Antibody variants against a bacterial MPN domain-containing protein

A phenylalanine on a helix is the landmark of this site on a bacterial MPN domain-containing protein, forming an aromatic patch with other rings amid polar and charged residues. All structures and binding outcomes here are computed predictions, untested by experiment.

Target sequence: MGLFGFGKTAVHISRSVYEEILNHARESYPNECCGVLVGANYGGERKIFESHRATNANTDRAHDRYIIEANEFNLIDKMARSQSMDIMGFYHSHPDHPDKPSETDRQEGQTGYSYIIISVKGGKDTSMRSWMIEEDTSPFTEEKIKVLENQ

Starting antibody Fv: VH: QVQLQQSGPRLVRPSQTLSLTCAISGDSVKDSNRSWSWIRQSPSRGLEWLGRTYYRSRWENYYAVSVKSRITVNPDTSRNQFTLQLNSVTPEDTALYYCARVPRFFPLPGVFDYWGQGTLVTVSS VL: QSALTQPASVSGSPGQSITISCTGTSSAVGKLYFVSWYQQHPDKAPKVLLYDVSLRPSGVSSRFSGSKSGNTASLTISGLQAEDQADYHCSSKAGSNTFVFGGGTKLTVL

Structure prediction before any mutation:
Amino acid sequence: MGLFGFGKTAVHISRSVYEEILNHARESYPNECCGVLVGANYGGERKIFESHRATNANTDRAHDRYIIEANEFNLIDKMARSQSMDIMGFYHSHPDHPDKPSETDRQEGQTGYSYIIISVKGGKDTSMRSWMIEEDTSPFTEEKIKVLENQ
Amino acid sequence: QVQLQQSGPRLVRPSQTLSLTCAISGDSVKDSNRSWSWIRQSPSRGLEWLGRTYYRSRWENYYAVSVKSRITVNPDTSRNQFTLQLNSVTPEDTALYYCARVPRFFPLPGVFDYWGQGTLVTVSS
Amino acid sequence: QSALTQPASVSGSPGQSITISCTGTSSAVGKLYFVSWYQQHPDKAPKVLLYDVSLRPSGVSSRFSGSKSGNTASLTISGLQAEDQADYHCSSKAGSNTFVFGGGTKLTVL
């Protein structure tokens, strides 16, 4: 087993972000929600300090996907940069489905981001997992979510 | 309006390095909402994606397996352009070369929405 | 061995509908969720017709439509016109950050 990236990948999120994205998912049920995660990379550790709700522009109910328009993405990117932060990843919800990425999620995913997927079953029963892609053709690999208690 | 303007030599000798430039107007090469690709076209192979570069906290590069040992795509933010370098060329590299933009909205679409005018490069002695 | 297979040529008469297929292997390009189509007239750069299987950019005629079934995506041109005579290319993601094109299809309008 290589030392590189194996078993070492985690994403740290503030408690306020953790609670906010769960709230967004519950408020949006039975619809999918999505948003952008903003923070900084500290020596290979992604730390997420803000979340920004985004409008899911997808109108095709036959596809389990979400779309954030380029203008909205660009605005969030510019706001992050003005605070000396960067986009660290994205989140979206899976109403009545597991917190695992779909095939569509994999096809649209990029390396270098954390993808938090929030399961909301019956509008109440929530869970979340974070996923990342290590190399161009790699499947999603789960990363540990670590909640920052003092933030 | 976004425009991609290509430049570079049309004749390259075998074993040399092919070098092409794509200048961008109406957009920024460093814009994290975009990525920038090189594509070539030949009668025998059709369109062939070669590689891309984009900026997010740092520059990222991705190359087609067929050329990854020989290719480099370099951004130049001061001139708002990006370049293709393809080393150790052979006559098989004779093609019409295009630069192209991938607009970025999340998730990443698989579309090239603006193309350069094309540069025919002949590899011959 | 192309990762995306297109017929080399198709033909049709003005007013007809024609369909151009793009078939991928499951190992190379996934299930073609994000196929795009390009039109290329002689001596011109390709121009996007469709992306994301069926979405049409502003300014592209509604005569162009797209669909997908299994590992095959299709471009349909209805009400064929003389100016539709061109080469047509499909493209798909090959991975998160990499792309592949089909071999191209020459459409002749008779």

Binder residues carry the prefix H: or L: for the heavy or light chain, and unprefixed residues belong to the target. Numbering is sequential along each chain and follows no antibody scheme. Each variant is made from and compared with the baseline, the best design so far.

L:K93S/L:A94H changes CDR-L3, where L:Lys93 hydrogen-bonds to the Gln107 backbone and L:Ala94 grazes Thr137. In this variant, predicted recognition of the target is far poorer than in the starting baseline. No reliable pose emerges. Serine may be too short to reach Gln107, or histidine too bulky, but the effects cannot be separated.

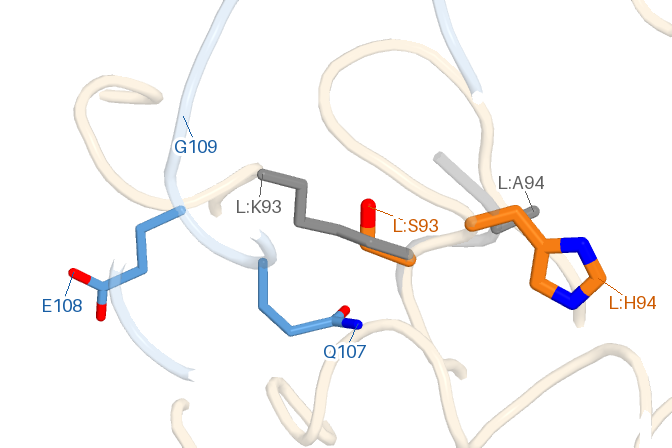
L:K93S/L:A94H on the earlier pose, with old side chains gray, new ones orange, and target residues Gln107, Glu108 and Gly109 blue. Here and below, any dashes link polar atoms that lie close in one sampled model; the discussion ignores those that don't recur across predictions.

H:N33G/H:F106G removes two side chains. In CDR-H1, H:Asn33 rests against Phe73 and hydrogen-bonds to Asn74. In CDR-H3, H:Phe106 contacts Tyr66, Phe73, Phe90, Gln110 and Tyr115, and its backbone bonds to that of Ile68. With both mutations present, the binder's hold is predicted to loosen. Its placement is uncertain, and this pair alone cannot show which glycine is responsible.

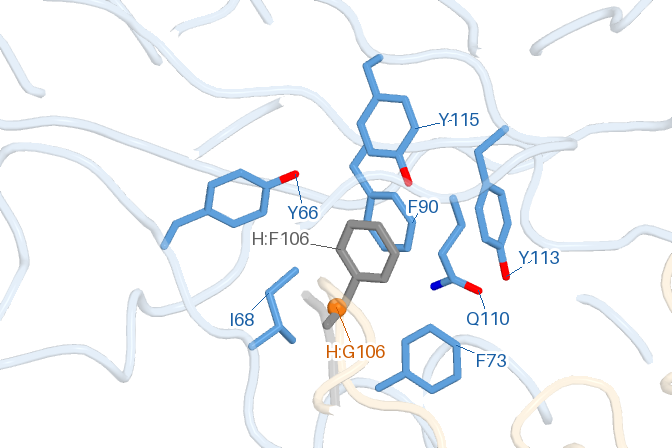
H:F106G among Tyr66, Ile68, Phe73, Phe90 and Tyr115.

H:F106K/L:G95H replaces the same ring with lysine and enlarges a CDR-L3 glycine that brushes Asp136 and Thr137. Modelled binding deteriorates sharply, leaving no dependable pose. A charge among aromatic rings could be costly, though the histidine may also contribute.

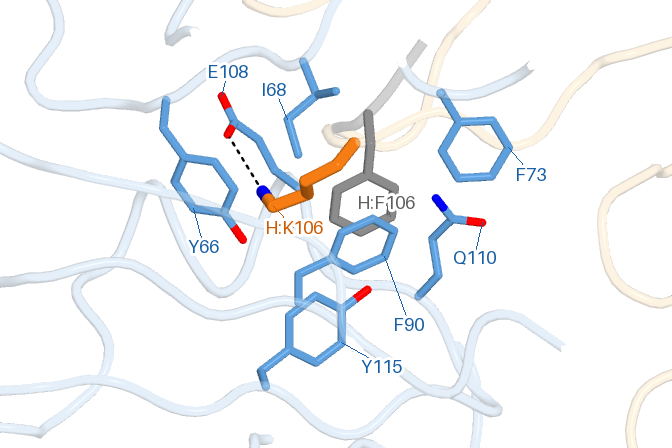
H:F106K near Phe73, Phe90, Glu108 and Gln110.

H:R56W replaces a CDR-H2 arginine that lies against Tyr113 and hydrogen-bonds to it and to the Thr111 backbone. Predicted recognition is far poorer, and the binder finds no clear position. A rigid indole probably cannot reproduce arginine's flexible reach toward the target backbone.

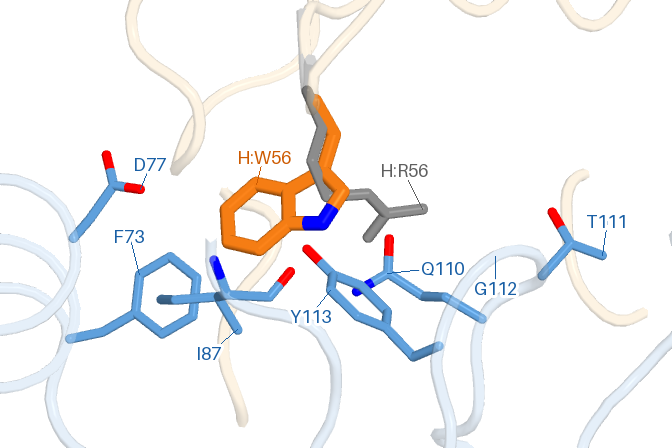
H:R56W on the earlier pose, near Thr111, Gly112 and Tyr113.

H:F106G alone removes the ring lying among Tyr66, Phe73, Phe90 and Tyr115. The binder's hold is predicted to tighten greatly, and this becomes the baseline. Glycine keeps the backbone bond to Ile68, H:Arg104 gains hydrogen bonds to Gln110, and H:Arg56 reaches the Gly112 backbone, although H:Pro107 and H:Leu108 lose packing. The loop probably resettles with less crowding. By implication, H:N33G was the liability in the earlier glycine pair.

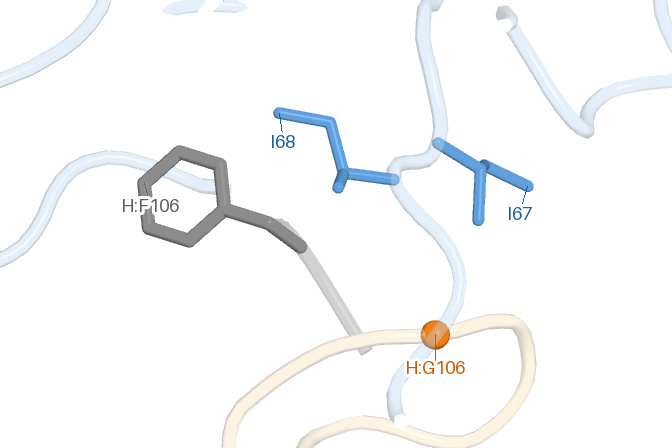
H:F106G beside Ile67 and Ile68.

H:D31T alters a CDR-H1 aspartate that only skims Asn74. Computed binding deteriorates sharply, with no trustworthy pose. So faint a contact does not explain the loss.

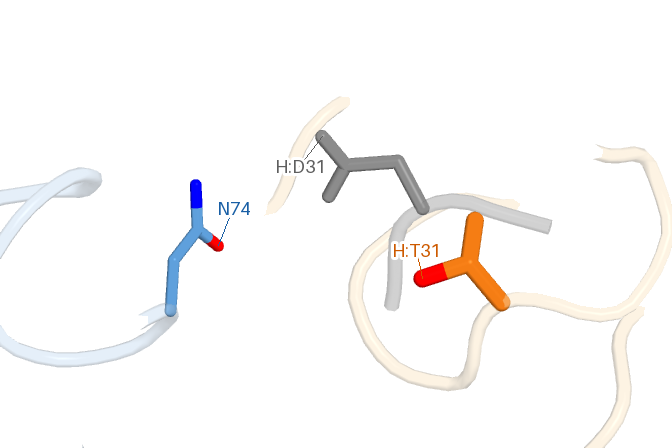
H:D31T beside Asn74.

H:R104G removes the side chain of a CDR-H3 arginine that hydrogen-bonds to Gln110 and Tyr113. Predicted recognition is far poorer than in the baseline. The complex is unresolved, plausibly because glycine both forfeits the side-chain bonds and makes the loop too flexible.

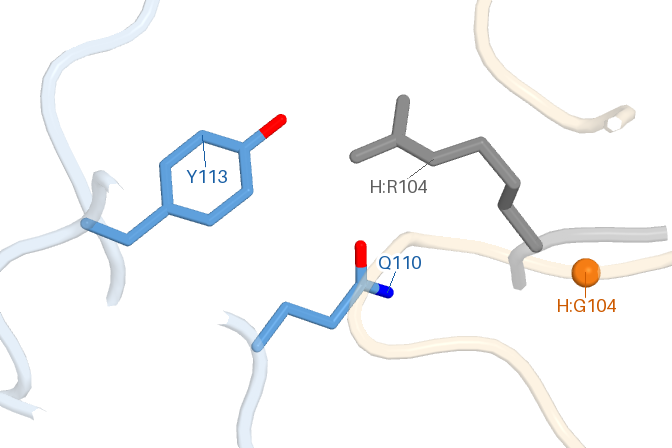
H:R104G on the earlier pose, with Gln110 and Tyr113.

L:S96L replaces a CDR-L3 serine that hydrogen-bonds to Arg106 and the backbones of Gly109 and Asp136. With leucine present, the hold is expected to loosen. Leucine contacts Arg106, Gln107, Gly109, Ile133 and Asp136 and keeps a backbone bond to Asp136, while L:Asn97 gains a bond to that aspartate and L:Thr98 loses packing against it. The added nonpolar contact apparently fails to repay the loss of the hydroxyl's bonds.

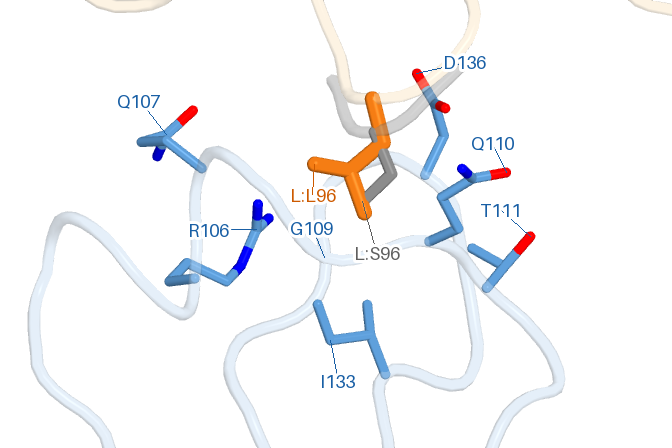
L:S96L among Arg106, Gly109, Ile133 and Asp136.

H:F105V shrinks a CDR-H3 ring that touched Ala70 at the start but now sits against Phe73, Phe90, Gln110 and Tyr113. Modelled binding deteriorates greatly, without a settled pose. This ring appears to have taken over part of the patch vacated by H:Phe106, and valine is probably too small to cover it.

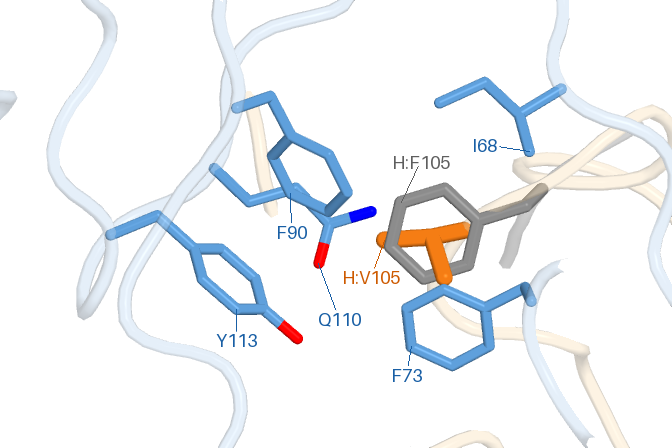
H:F105V with Phe73, Phe90, Gln110 and Tyr113.

H:D31H puts histidine in place of the aspartate at the fringe of Asn74. Predicted recognition is far poorer, and the placement is unreliable. As with threonine, the contacts offer no explanation, though aspartate's charge or its influence on loop shape may matter.

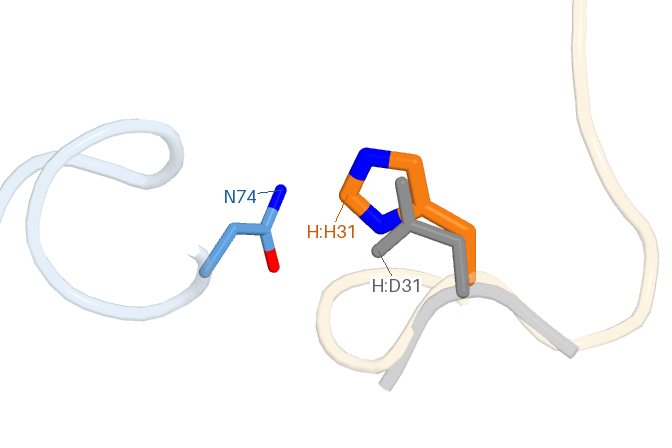
H:D31H on the earlier pose, beside Asn74.

H:R56L/L:N97Q changes the arginine that lies along Gly112 and Tyr113, bonding to the Gly112 backbone, and a CDR-L3 asparagine that bonds to Thr111 and, through its backbone, Asp136. The predicted hold loosens greatly, and no firm pose results. Leucine's side chain cannot hydrogen-bond and glutamine may overreach Thr111, so either could be at fault.

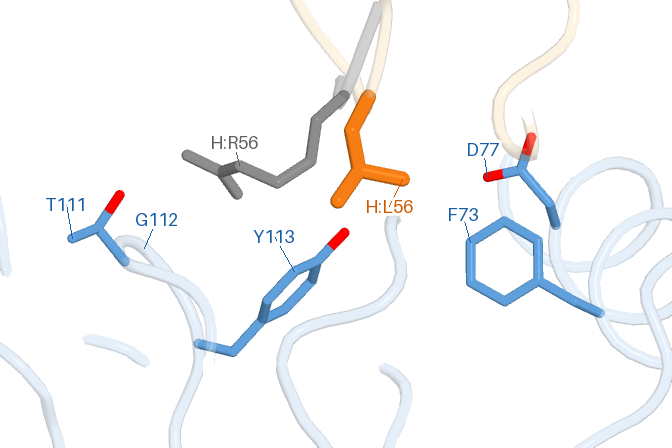
H:R56L on the earlier pose, near Thr111, Gly112 and Tyr113.

H:N33A trims the CDR-H1 asparagine, which in this baseline leans on Ala70 and Phe73 without a hydrogen bond. Computed binding improves, and the mutation is carried forward. Alanine keeps the Ala70 contact and H:Asp31 gains a hydrogen bond to Asn74, while H:Phe105 leaves Gln110. A methyl group likely suits this nonpolar helix face, offering packing and restraint that glycine lacks.

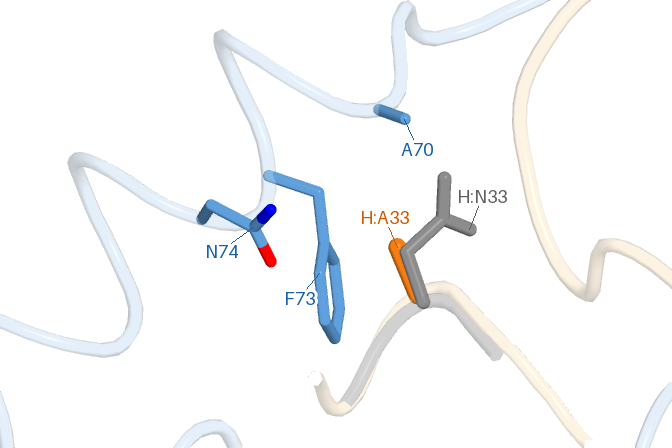
H:N33A against Ala70, Phe73 and Asn74.

L:D52I/L:K93S replaces a CDR-L2 aspartate that forms salt bridges with Arg61 and Arg65, along with the lysine bonded to the Gln107 backbone. Predicted recognition is far poorer, with no credible pose. Losing the salt bridges is a plausible cause, but L:K93S also appeared in an earlier poor variant, and neither mutation is tested alone.

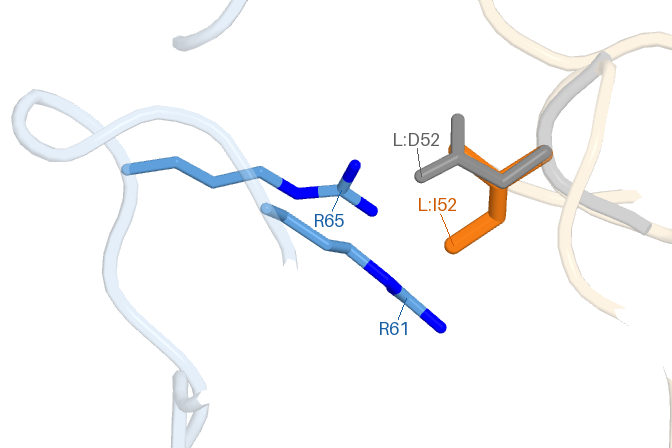
L:D52I on the earlier pose, facing Arg61 and Arg65.

H:P109K/L:F34R adds two positive charges. H:Pro109 in CDR-H3 has no consistent target contact, while L:Phe34 in CDR-L1 lies against Arg65, Gln107 and Glu108. With both mutations present, the hold is predicted to tighten, and the pair joins the baseline. Both new side chains form salt bridges with Glu108, the lysine also bonds to its backbone, and L:Tyr33 gains a hydrogen bond to the same glutamate. This charge pairing probably outweighs the closeness of L:Arg34 to the like-charged Arg65, though neither mutation can be credited separately.

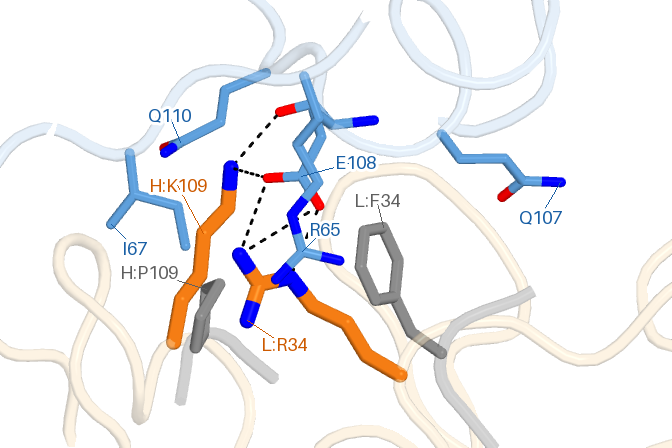
H:P109K/L:F34R around Arg65, Gln107 and Glu108.

H:Y55F removes the hydroxyl from a CDR-H2 tyrosine that both touches and hydrogen-bonds to Arg81. Modelled binding remains comparable, and the baseline keeps tyrosine. The ring still meets Arg81, and a new bond from H:Ser32 to that arginine may compensate.

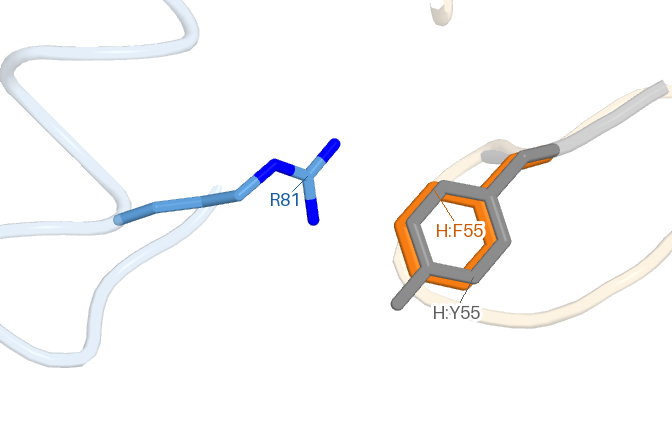
H:Y55F beside Arg81.

L:R34N/L:N97K replaces the arginine paired with Glu108 and the asparagine bonded to Thr111 and Asp136. Predicted recognition is far poorer than in the baseline. L:Asn34 offers Glu108 a hydrogen bond in place of a salt bridge, and L:Lys97 keeps the backbone bond to Asp136 but merely rests against Thr111. H:Tyr62 also loses its bond to Thr111, and L:Tyr33 its bond to Glu108. Weaker polar pairing at either site could account for the decline.

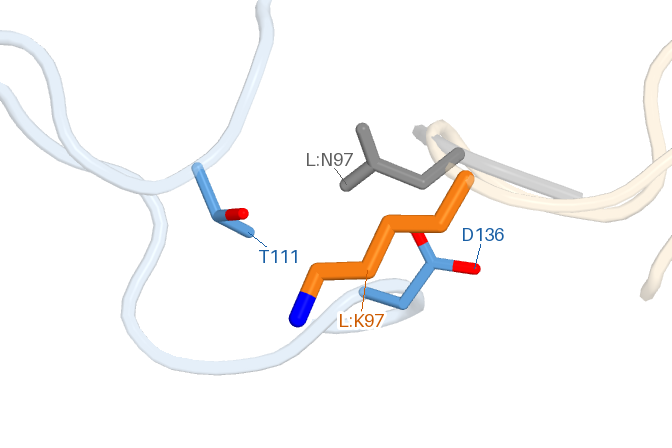
L:N97K with Thr111 and Asp136.

L:G95N adds an amide to the CDR-L3 glycine in marginal contact with Asp136. The hold is expected to stay about the same, and the baseline is unchanged. Asparagine bonds to Asp136 and touches Thr137, but L:Lys93 and L:Ser96 lose their bonds to the backbones of Gln107 and Gly109, respectively. The gains and losses seem to cancel.

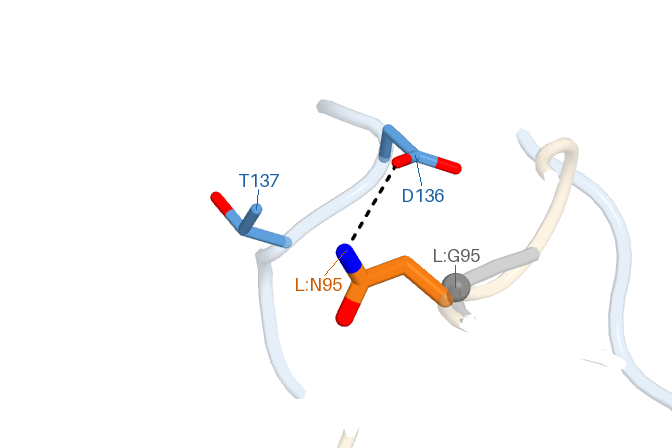
L:G95N beside Asp136 and Thr137.

The best design overall is H:N33A/H:F106G/H:P109K/L:F34R. Its interface is confidently modelled, and it is predicted to bind far better than the start.

Final sequence: VH: QVQLQQSGPRLVRPSQTLSLTCAISGDSVKDSARSWSWIRQSPSRGLEWLGRTYYRSRWENYYAVSVKSRITVNPDTSRNQFTLQLNSVTPEDTALYYCARVPRFGPLKGVFDYWGQGTLVTVSS VL: QSALTQPASVSGSPGQSITISCTGTSSAVGKLYRVSWYQQHPDKAPKVLLYDVSLRPSGVSSRFSGSKSGNTASLTISGLQAEDQADYHCSSKAGSNTFVFGGGTKLTVL

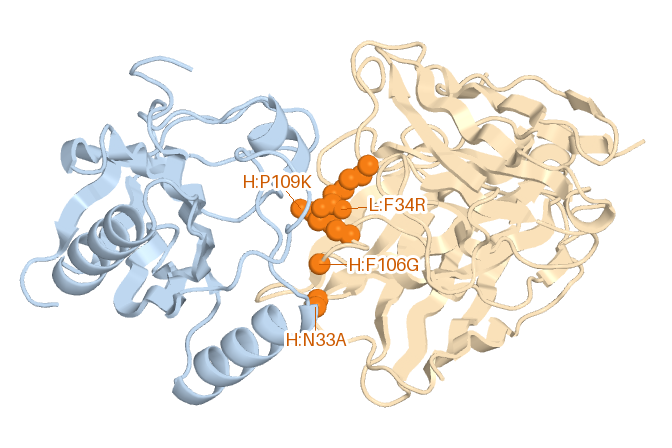
The final complex, with the target pale blue, the binder pale orange and side chains that differ from the start as orange spheres.

On the target's aromatic patch, the predictions favor a large ring at H:105 against Phe73, Phe90 and Tyr113, glycine at H:106 pairing with the Ile68 backbone, and alanine at H:33 facing Ala70 and Phe73. At H:55, a ring meets Arg81 about equally well with or without a hydroxyl.

Elsewhere they favor polar partners. Arginines at H:56 and H:104 engage the loop from Gln110 to Tyr113, positive side chains at H:109 and L:34 together pair with Glu108, and a small hydroxyl at L:96 links Arg106, Gly109 and Asp136. H:Asp31 is worth keeping despite its modest contact. L:Asp52 by Arg65, L:Lys93 by Gln107 and L:Asn97 by Thr111 also look useful, though that evidence comes only from paired mutations. The predictions discourage shrinking H:Phe105, stripping H:Arg104 to glycine, putting hydrophobic bulk at H:56 or L:96, and probably using glycine at H:33.